# Designed contacts on the exposed strand and basic helix of a GNAT acetyltransferase domain

The target is a GNAT acetyltransferase domain-containing protein from Butyrivibrio, and the binder is a 92-residue minibinder. The site poses two problems at once. One part is the edge of a strand, whose backbone is open to pairing. The other is a helix crowded with lysine and arginine, where a few greasy or aromatic patches lie among the charges. A binder has to satisfy the strand's backbone, answer the positive charge and still bury some nonpolar surface.

The structures and the verdicts on binding are both computed; no experiment stands behind them.

Target sequence: MELTIRKGYASDWDDAMELAWRTFEMFNAADYSSEGEENFRKFLFGPELYQQYAIGNYELITAFDQSSMVGMLLLRENRHISLLFVDGDLHGKGIGHKLIECASKYVRKKGRRFKMSVNASRFAVPFYKHEGFKEAKIEQFEDGIRYLPMELKL

Starting binder sequence: MKSADELQEILSRKVEKYLKEKGKNFMLLPQPPEIDEETGKIYDSPTLEIYIYEEDDDDFDITKRIVFEINSEDQSKDDKELFEKIKKELEK

The two are predicted to dock like this:
Amino acid sequence: MELTIRKGYASDWDDAMELAWRTFEMFNAADYSSEGEENFRKFLFGPELYQQYAIGNYELITAFDQSSMVGMLLLRENRHISLLFVDGDLHGKGIGHKLIECASKYVRKKGRRFKMSVNASRFAVPFYKHEGFKEAKIEQFEDGIRYLPMELKL
Amino acid sequence: MKSADELQEILSRKVEKYLKEKGKNFMLLPQPPEIDEETGKIYDSPTLEIYIYEEDDDDFDITKRIVFEINSEDQSKDDKELFEKIKKELEK
Repeated sequence: MELTIRKGYASDWDDAMELAWRTFEMFNAADYSSEGEENFRKFLFGPELYQQYAIGNYELITAFDQSSMVGMLLLRENRHISLLFVDGDLHGKGIGHKLIECASKYVRKKGRRFKMSVNASRFAVPFYKHEGFKEAKIEQFEDGIRYLPMELKL
Repeated sequence: MKSADELQEILSRKVEKYLKEKGKNFMLLPQPPEIDEETGKIYDSPTLEIYIYEEDDDDFDITKRIVFEINSEDQSKDDKELFEKIKKELEK
């Protein structure tokens, strides 16, 4: 593997959203309603998310094996992981860890400690716990979406 | 004359291409003017932060870190000249 982790360019946006979508479909089809899947697709491919990225409210971080994108992380307002997806064929190779490590280098550190947050799906909770995230609240259920708010102290 | 932001992008793409041609594992981070929290050094200009990795079993270990500043004098220079400086740092 020839791993590249870097800040995503605007030209990477479509590839990153497509990676997020195909990874979501592969691992979440049994757990989501058709409406839930369509809402997530609209979130990824709607104009509002890109507009917020374009004005600087999101940071895109990308991972490549040579020229092929194999992972992405979307960081909101320098604190919150909105998206983290790694190609299913590459799970267990530490790419998710490297994306989080890269994101932590963008999270602004003022004073001694800052936090990075995520709203983890049940499926992803073990991964985030392994990365050192702790539960911040009890599991939430909002608008048909079940998630566990978690935080990592930096 | 190119802005520091334009040079940062041009140099990022050149560095990425170079490191891929060398078969390196790396992290490449264009950064705004900011304090380098690892050294405490203050950068008044944009930088390129570069980490070189070596694969070890199922992980990647950092073997080299470089922070290249794109200062106001650099904005009058050819991006090829600036890229050669970065290559020299990478090859040390």

In the starting model, binder strand 1 (Phe26 to Pro30) pairs with target residues Leu3 and Ile5. Binder helix 1 reaches the target's Tyr9, Arg6 and Thr4, and binder strands 2 and 3 approach the target helix around Lys98 and Lys105. This design is the first baseline.

## Strand 1 and the neighboring sheet

For the binder carrying arginine 13 to lysine and phenylalanine 26 to proline, the predicted association with the target is strongly disfavored relative to the baseline, which stays unchanged. In the baseline, Arg13 lies against the target's Tyr9, while Phe26 pairs backbone to backbone with Leu3 and Ile5 and covers Thr4. The variant's model is too uncertain to read contacts from. Proline generally fits poorly in a paired strand, which may be the reason.

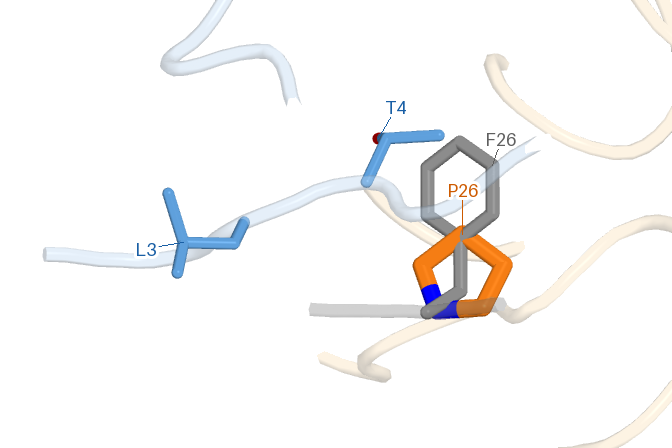
Phenylalanine 26 to proline, with the old side chain in gray, the new one in orange and the target's Leu3 and Thr4 in blue. The close-ups each come from a single predicted structure, whose polar contacts are dashed; the text goes by what most predictions agree on, which may be fewer bonds.

Glutamate 55 to tryptophan together with phenylalanine 60 to glutamine likely disfavors complex formation, and the baseline is kept. Glu55 only grazes the target's Met1, whereas Trp55 spreads over Met1, Leu3, Lys93, Gly94, Ile95 and Lys98. Phe60 had covered Leu3 and held Lys98 through a backbone hydrogen bond; Gln60 keeps only a slight touch on Lys98. Binder Asp59 also loses its salt bridge with Lys98. Perhaps the added aromatic surface does not repay these losses.

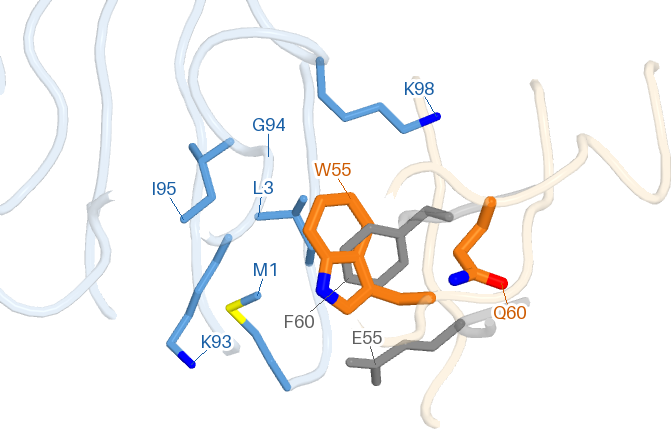
Glutamate 55 to tryptophan and phenylalanine 60 to glutamine, near the target's Met1, Leu3, Lys93, Gly94, Ile95 and Lys98.

Now, when it comes to glutamine 8 to glutamate with tyrosine 53 to leucine, predicted binding to the target gets better, and both edits enter the baseline. Position 8 has no steady target contact before or after. Tyr53 had rested on the target's Lys98 and hydrogen-bonded to Glu101; Leu53 merely brushes Leu3. Elsewhere, binder Glu9 gains contact with Tyr9, while Met27 loses Cys102 and Lys105. The contacts do not explain the gain, and the two edits are not separated.

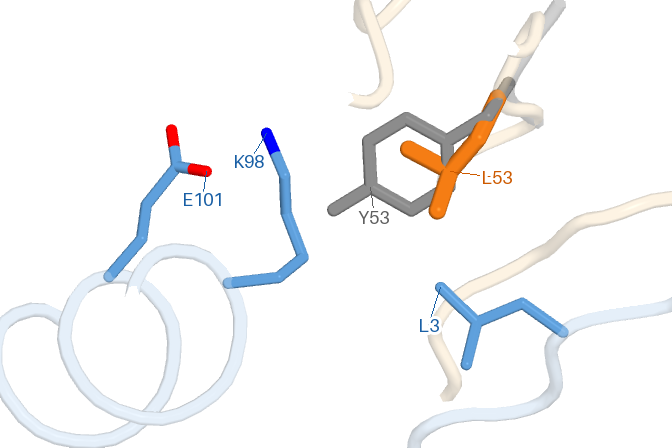
Tyrosine 53 to leucine, shown with the target's Leu3, Lys98 and Glu101.

There is reason to expect that phenylalanine 26 to leucine plus leucine 53 to phenylalanine makes binding to the target weaker, so neither is carried forward. Leu26 keeps the backbone pairing with Leu3 and Ile5 and the contact with Thr4. Phe53 sits more fully on Leu3 than Leu53 did. Away from the edits, binder Glu37 loses its salt bridge with Arg108, and Phe60 loses Met1. The local contacts look sound, so they leave the decline largely unexplained.

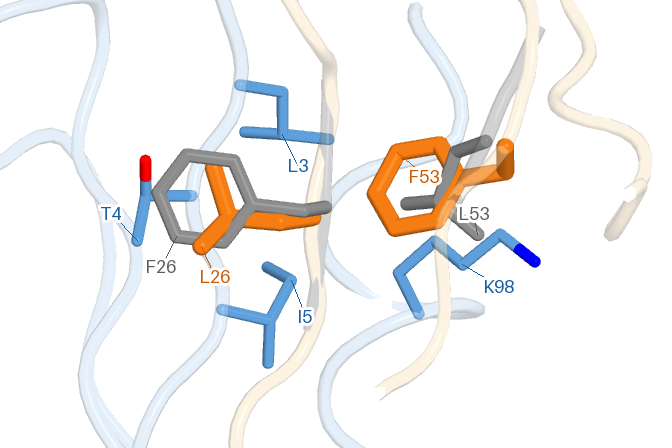
Phenylalanine 26 to leucine and leucine 53 to phenylalanine, beside the target's Leu3, Thr4, Ile5 and Lys98.

## The loops flanking strand 1

The asparagine 25 to phenylalanine and proline 32 to tyrosine mutations severely compromise predicted affinity for the target; the baseline stands. The Asn25 side chain hydrogen-bonds to the backbone of the target's Leu3 and touches that residue. Phe25 shifts to Met1 and Glu2 and, being nonpolar, cannot replace the hydrogen bond, a plausible cause of the loss. Tyr32 still contacts Lys110, as Pro32 did.

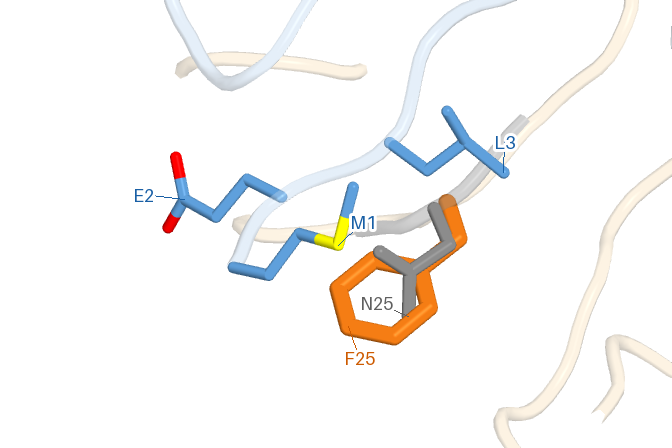
Asparagine 25 to phenylalanine, with the target's Met1, Glu2 and Leu3.

With glutamate 34 to leucine and aspartate 59 to phenylalanine, predicted binding comes out about equal to the baseline, which is left as it is. Glu34 had touched the target's Lys109 and formed a salt bridge with Arg112; Leu34 only skims Lys109. Phe59, like Asp59 before it, makes just a marginal contact. Binder Glu37, Glu38 and Glu49 also lose salt bridges, while Asp44 gains one with Lys109. Exposed salt bridges often contribute little, which could be why so much rearrangement costs so little.

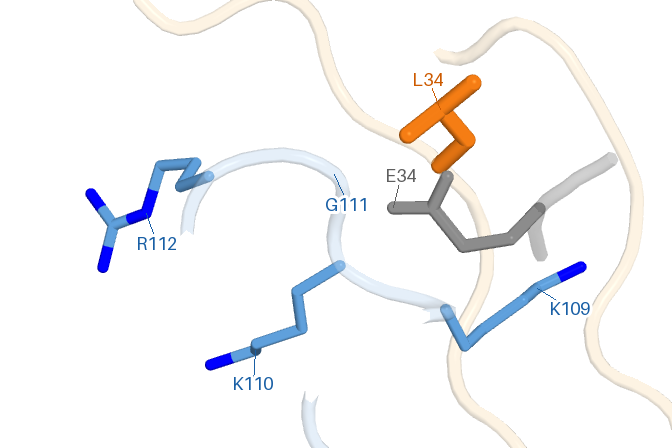
Glutamate 34 to leucine, near the target's Lys109, Lys110, Gly111 and Arg112.

## Helix 1 and its approach to strand 1

For the binder carrying lysine 20 to asparagine and asparagine 25 to valine, the predicted association is heavily disfavored relative to the baseline, and both edits are dropped. Lys20 lies on the target's Thr4 and its side chain hydrogen-bonds to the backbone of Gln66. The shorter Asn20 hydrogen-bonds to Thr4 but loses Gln66. Val25 touches Glu2 and Leu3 without the hydrogen bond to Leu3's backbone. Loss of polar contacts at both positions is a reasonable suspect, though the shares cannot be divided.

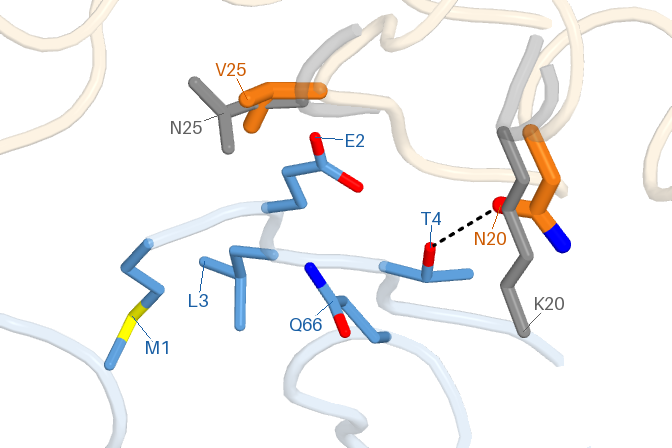
Lysine 20 to asparagine and asparagine 25 to valine, around the target's Met1, Glu2, Leu3, Thr4 and Gln66.

Glutamate 16 to alanine combined with leucine 28 to glutamate likely disfavors complex formation by a wide margin, leaving the baseline in place. Glu16 forms a salt bridge with the target's Arg6; Ala16 has no steady contact. Glu28 keeps Leu28's backbone pairing with Ile5 and adds contact with Arg6. Removing the charge at 16 may matter, but the model does not show which edit does the harm.

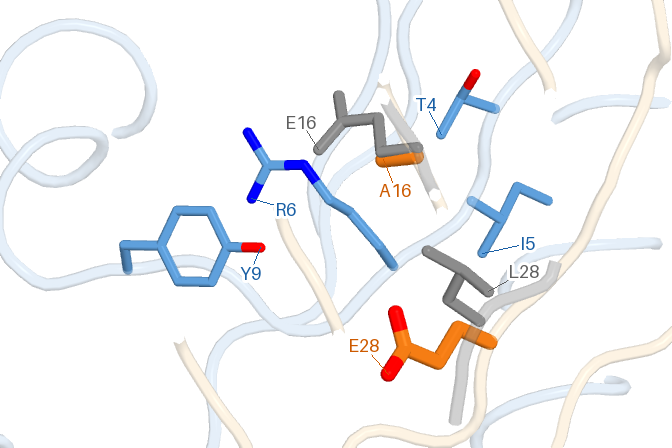
Glutamate 16 to alanine and leucine 28 to glutamate, with the target's Thr4, Ile5, Arg6 and Tyr9.

Now, when it comes to glutamate 16 to lysine and glutamate 37 to lysine, predicted binding to the target gets much worse, and the baseline does not move. In the baseline these glutamates form salt bridges with the target's Arg6 and Arg108, respectively. The variant yields no trustworthy pose, so its new contacts remain unknown. Like charges repel, and lysine at either place would probably face arginine.

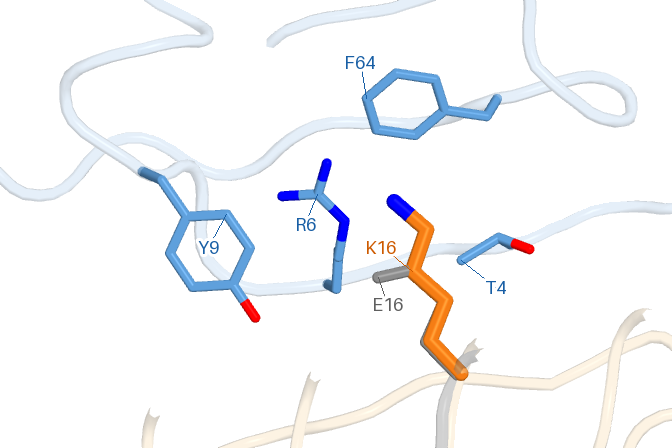
Glutamate 16 to lysine, laid onto the earlier design's pose beside the target's Thr4, Arg6, Tyr9 and Phe64.

There is reason to expect that lysine 20 to proline with glutamate 55 to methionine makes binding to the target far weaker, and neither edit is retained. Pro20 gives up Lys20's contact with the target's Thr4 and its hydrogen bond to the backbone of Gln66, keeping only a faint touch on Glu2. Met55 loses the already slight contact with Met1. Proline also tends to disrupt helices, a likely contributor here.

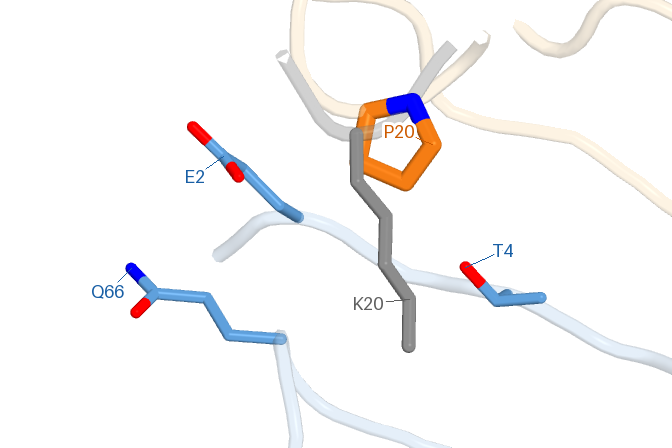
Lysine 20 to proline, near the target's Glu2, Thr4 and Gln66.

## Strand faces and the turn into strand 1

The leucine 28 to methionine and phenylalanine 60 to leucine mutations spare predicted affinity for the target, and the baseline is retained. Met28 preserves the backbone pairing with the target's Ile5. Leu60 keeps the contact with Leu3 and the backbone hydrogen bond to Lys98, though it gives up Phe60's reach to Met1. Both replacements are nonpolar, which probably helps them pass.

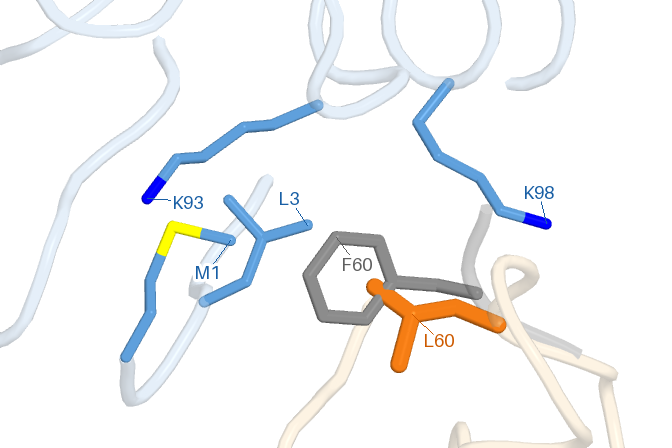
Phenylalanine 60 to leucine, with the target's Met1, Leu3, Lys93 and Lys98.

With lysine 24 to leucine and asparagine 25 to tyrosine, predicted binding comes out far weaker than for the baseline, which persists. Lys24 had only a glancing contact with the target's Leu3, and Leu24 has none that is steady. Tyr25 hydrogen-bonds through its side chain to the backbone of Met1 and rests on Met1 and Glu2, abandoning Leu3. A polar group alone thus seems insufficient at 25; the bulkier ring may not suit the place Asn25 occupies.

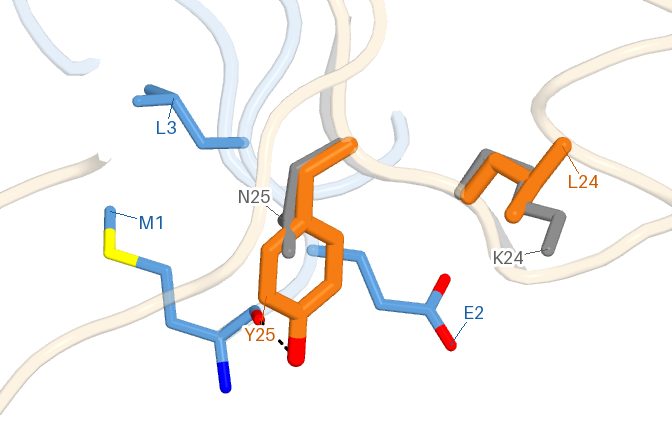
Lysine 24 to leucine and asparagine 25 to tyrosine, beside the target's Met1, Glu2 and Leu3.

## Helix 1, strand 1 and the basic target helix

For the binder carrying arginine 13 to lysine and glutamate 55 to tyrosine, the predicted association is on par with the baseline, which is not replaced. Lys13 stays against the target's Tyr9, as Arg13 did, and keeps the positive charge. Tyr55 exchanges a slight touch on Met1 for one on Lys93. Because lysine 13 is tolerated here, proline 26 becomes the likelier source of the first candidate's loss, although the two baselines differ.

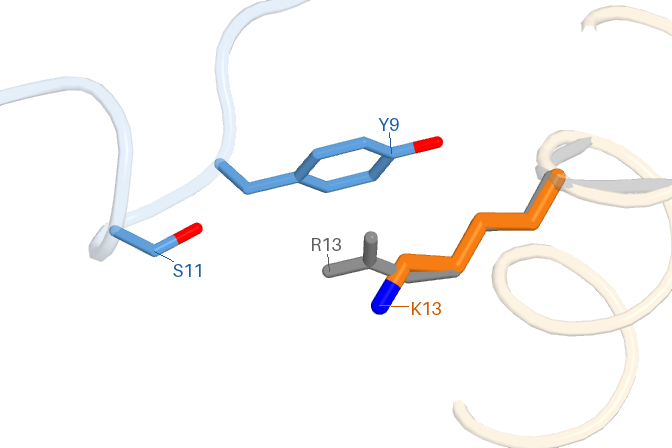
Arginine 13 to lysine, near the target's Tyr9 and Ser11.

Arginine 13 to methionine along with glutamine 31 to glycine likely leaves complex formation unaffected, and the baseline holds. Met13 still covers the target's Tyr9, so contact there does not appear to require a charge. Gly31 nearly loses Gln31's contact with Lys109, which suggests that Gln31 contributes little.

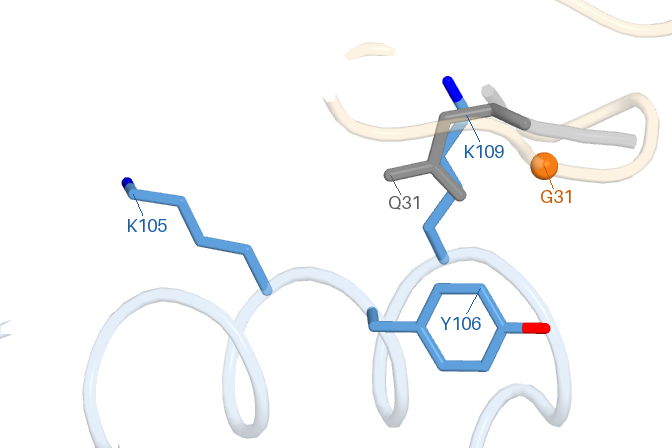
Glutamine 31 to glycine, with the target's Lys105, Tyr106 and Lys109.

Now, when it comes to leucine 29 to aspartate and glutamine 31 to tyrosine, predicted binding to the target gets much worse, and both edits are set aside. Leu29 sits on the target's Cys102, Lys105 and Tyr106; Asp29 keeps only Tyr106, now with a hydrogen bond. Tyr31 reaches further than Gln31, touching Lys105, Tyr106, Lys109 and Lys110. Putting a charge where a nonpolar side chain was partly buried is the probable fault, but the pair is not resolved.

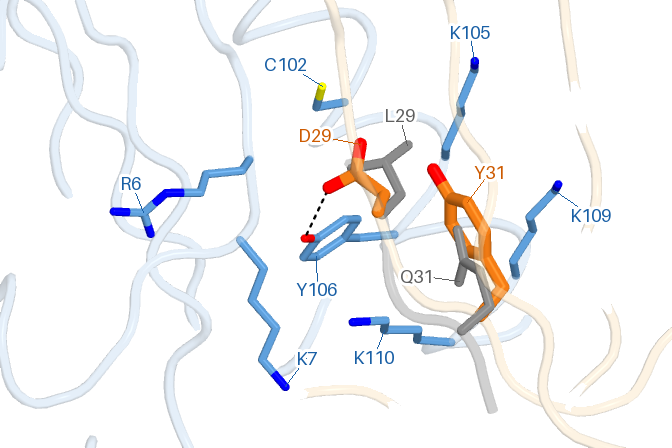
Leucine 29 to aspartate and glutamine 31 to tyrosine, around the target's Arg6, Lys7, Cys102, Lys105, Tyr106, Lys109 and Lys110.

There is reason to expect that glutamine 31 to leucine with tyrosine 51 to glutamate makes binding to the target stronger, and both edits join the baseline. Leu31 extends Gln31's contact with the target's Lys109 to Lys105 and Tyr106. Glu51 replaces Tyr51's contact with Lys105 by a salt bridge, despite lying near the like-charged Glu101. Added nonpolar contact and a matched charge offer a plausible joint reason; neither edit is tested alone.

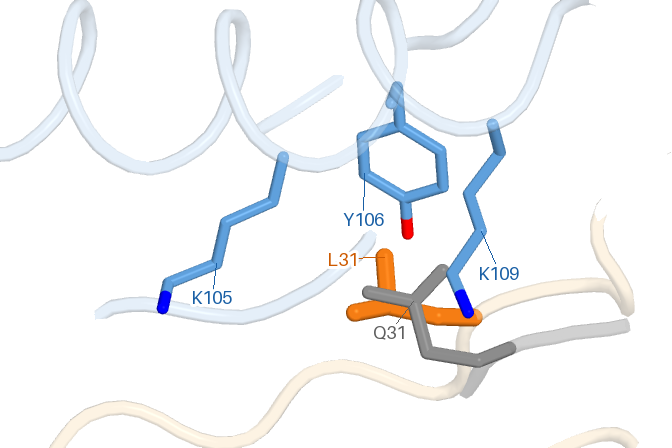
Glutamine 31 to leucine, beside the target's Lys105, Tyr106 and Lys109.

This last candidate is the overall best, predicted to be far better than the starting design. It carries glutamate 8, leucine 31, glutamate 51 and leucine 53.

Final binder sequence: MKSADELEEILSRKVEKYLKEKGKNFMLLPLPPEIDEETGKIYDSPTLEIEILEEDDDDFDITKRIVFEINSEDQSKDDKELFEKIKKELEK

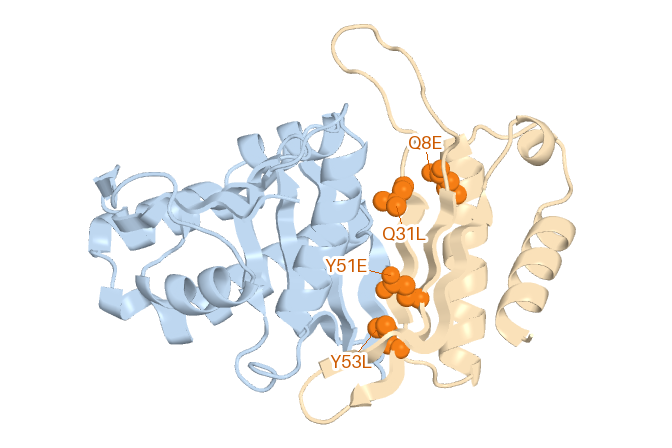
The whole final complex, with the target in pale blue, the binder in pale orange and the side chains changed from the start as orange spheres.

## What this target wants from a binder

The predictions favor a binder whose strand 1 pairs with the target's Leu3 and Ile5. Position 26 should avoid proline; leucine keeps the pairing, but its one trial, shared with phenylalanine 53, scores worse. Position 28 accepts leucine or methionine, while glutamate appears only in a poor pair.

Asparagine is the safest choice at 25: phenylalanine, valine and tyrosine all accompany large predicted losses, though always with a second edit. Lysine is likewise preferred at 20, with the same caution about asparagine and proline.

On helix 1, glutamate 16 suits the target's Arg6; both alanine and lysine occur in much weaker pairs. Position 13 is more forgiving, since arginine, lysine and methionine all cover Tyr9.

Against the target's basic helix, positions 29 and 31 favor nonpolar side chains, with leucine at both in the final design. Aspartate 29 is best avoided, while tyrosine 31 remains unjudged because the two were tried together. Glutamate 51 can answer Lys105. Leucine is the favored choice at 53, and position 60 tolerates phenylalanine or leucine better than the evidence suggests for glutamine. Extra contact alone is no guide: tryptophan 55 gains plenty of it in a candidate predicted to be worse.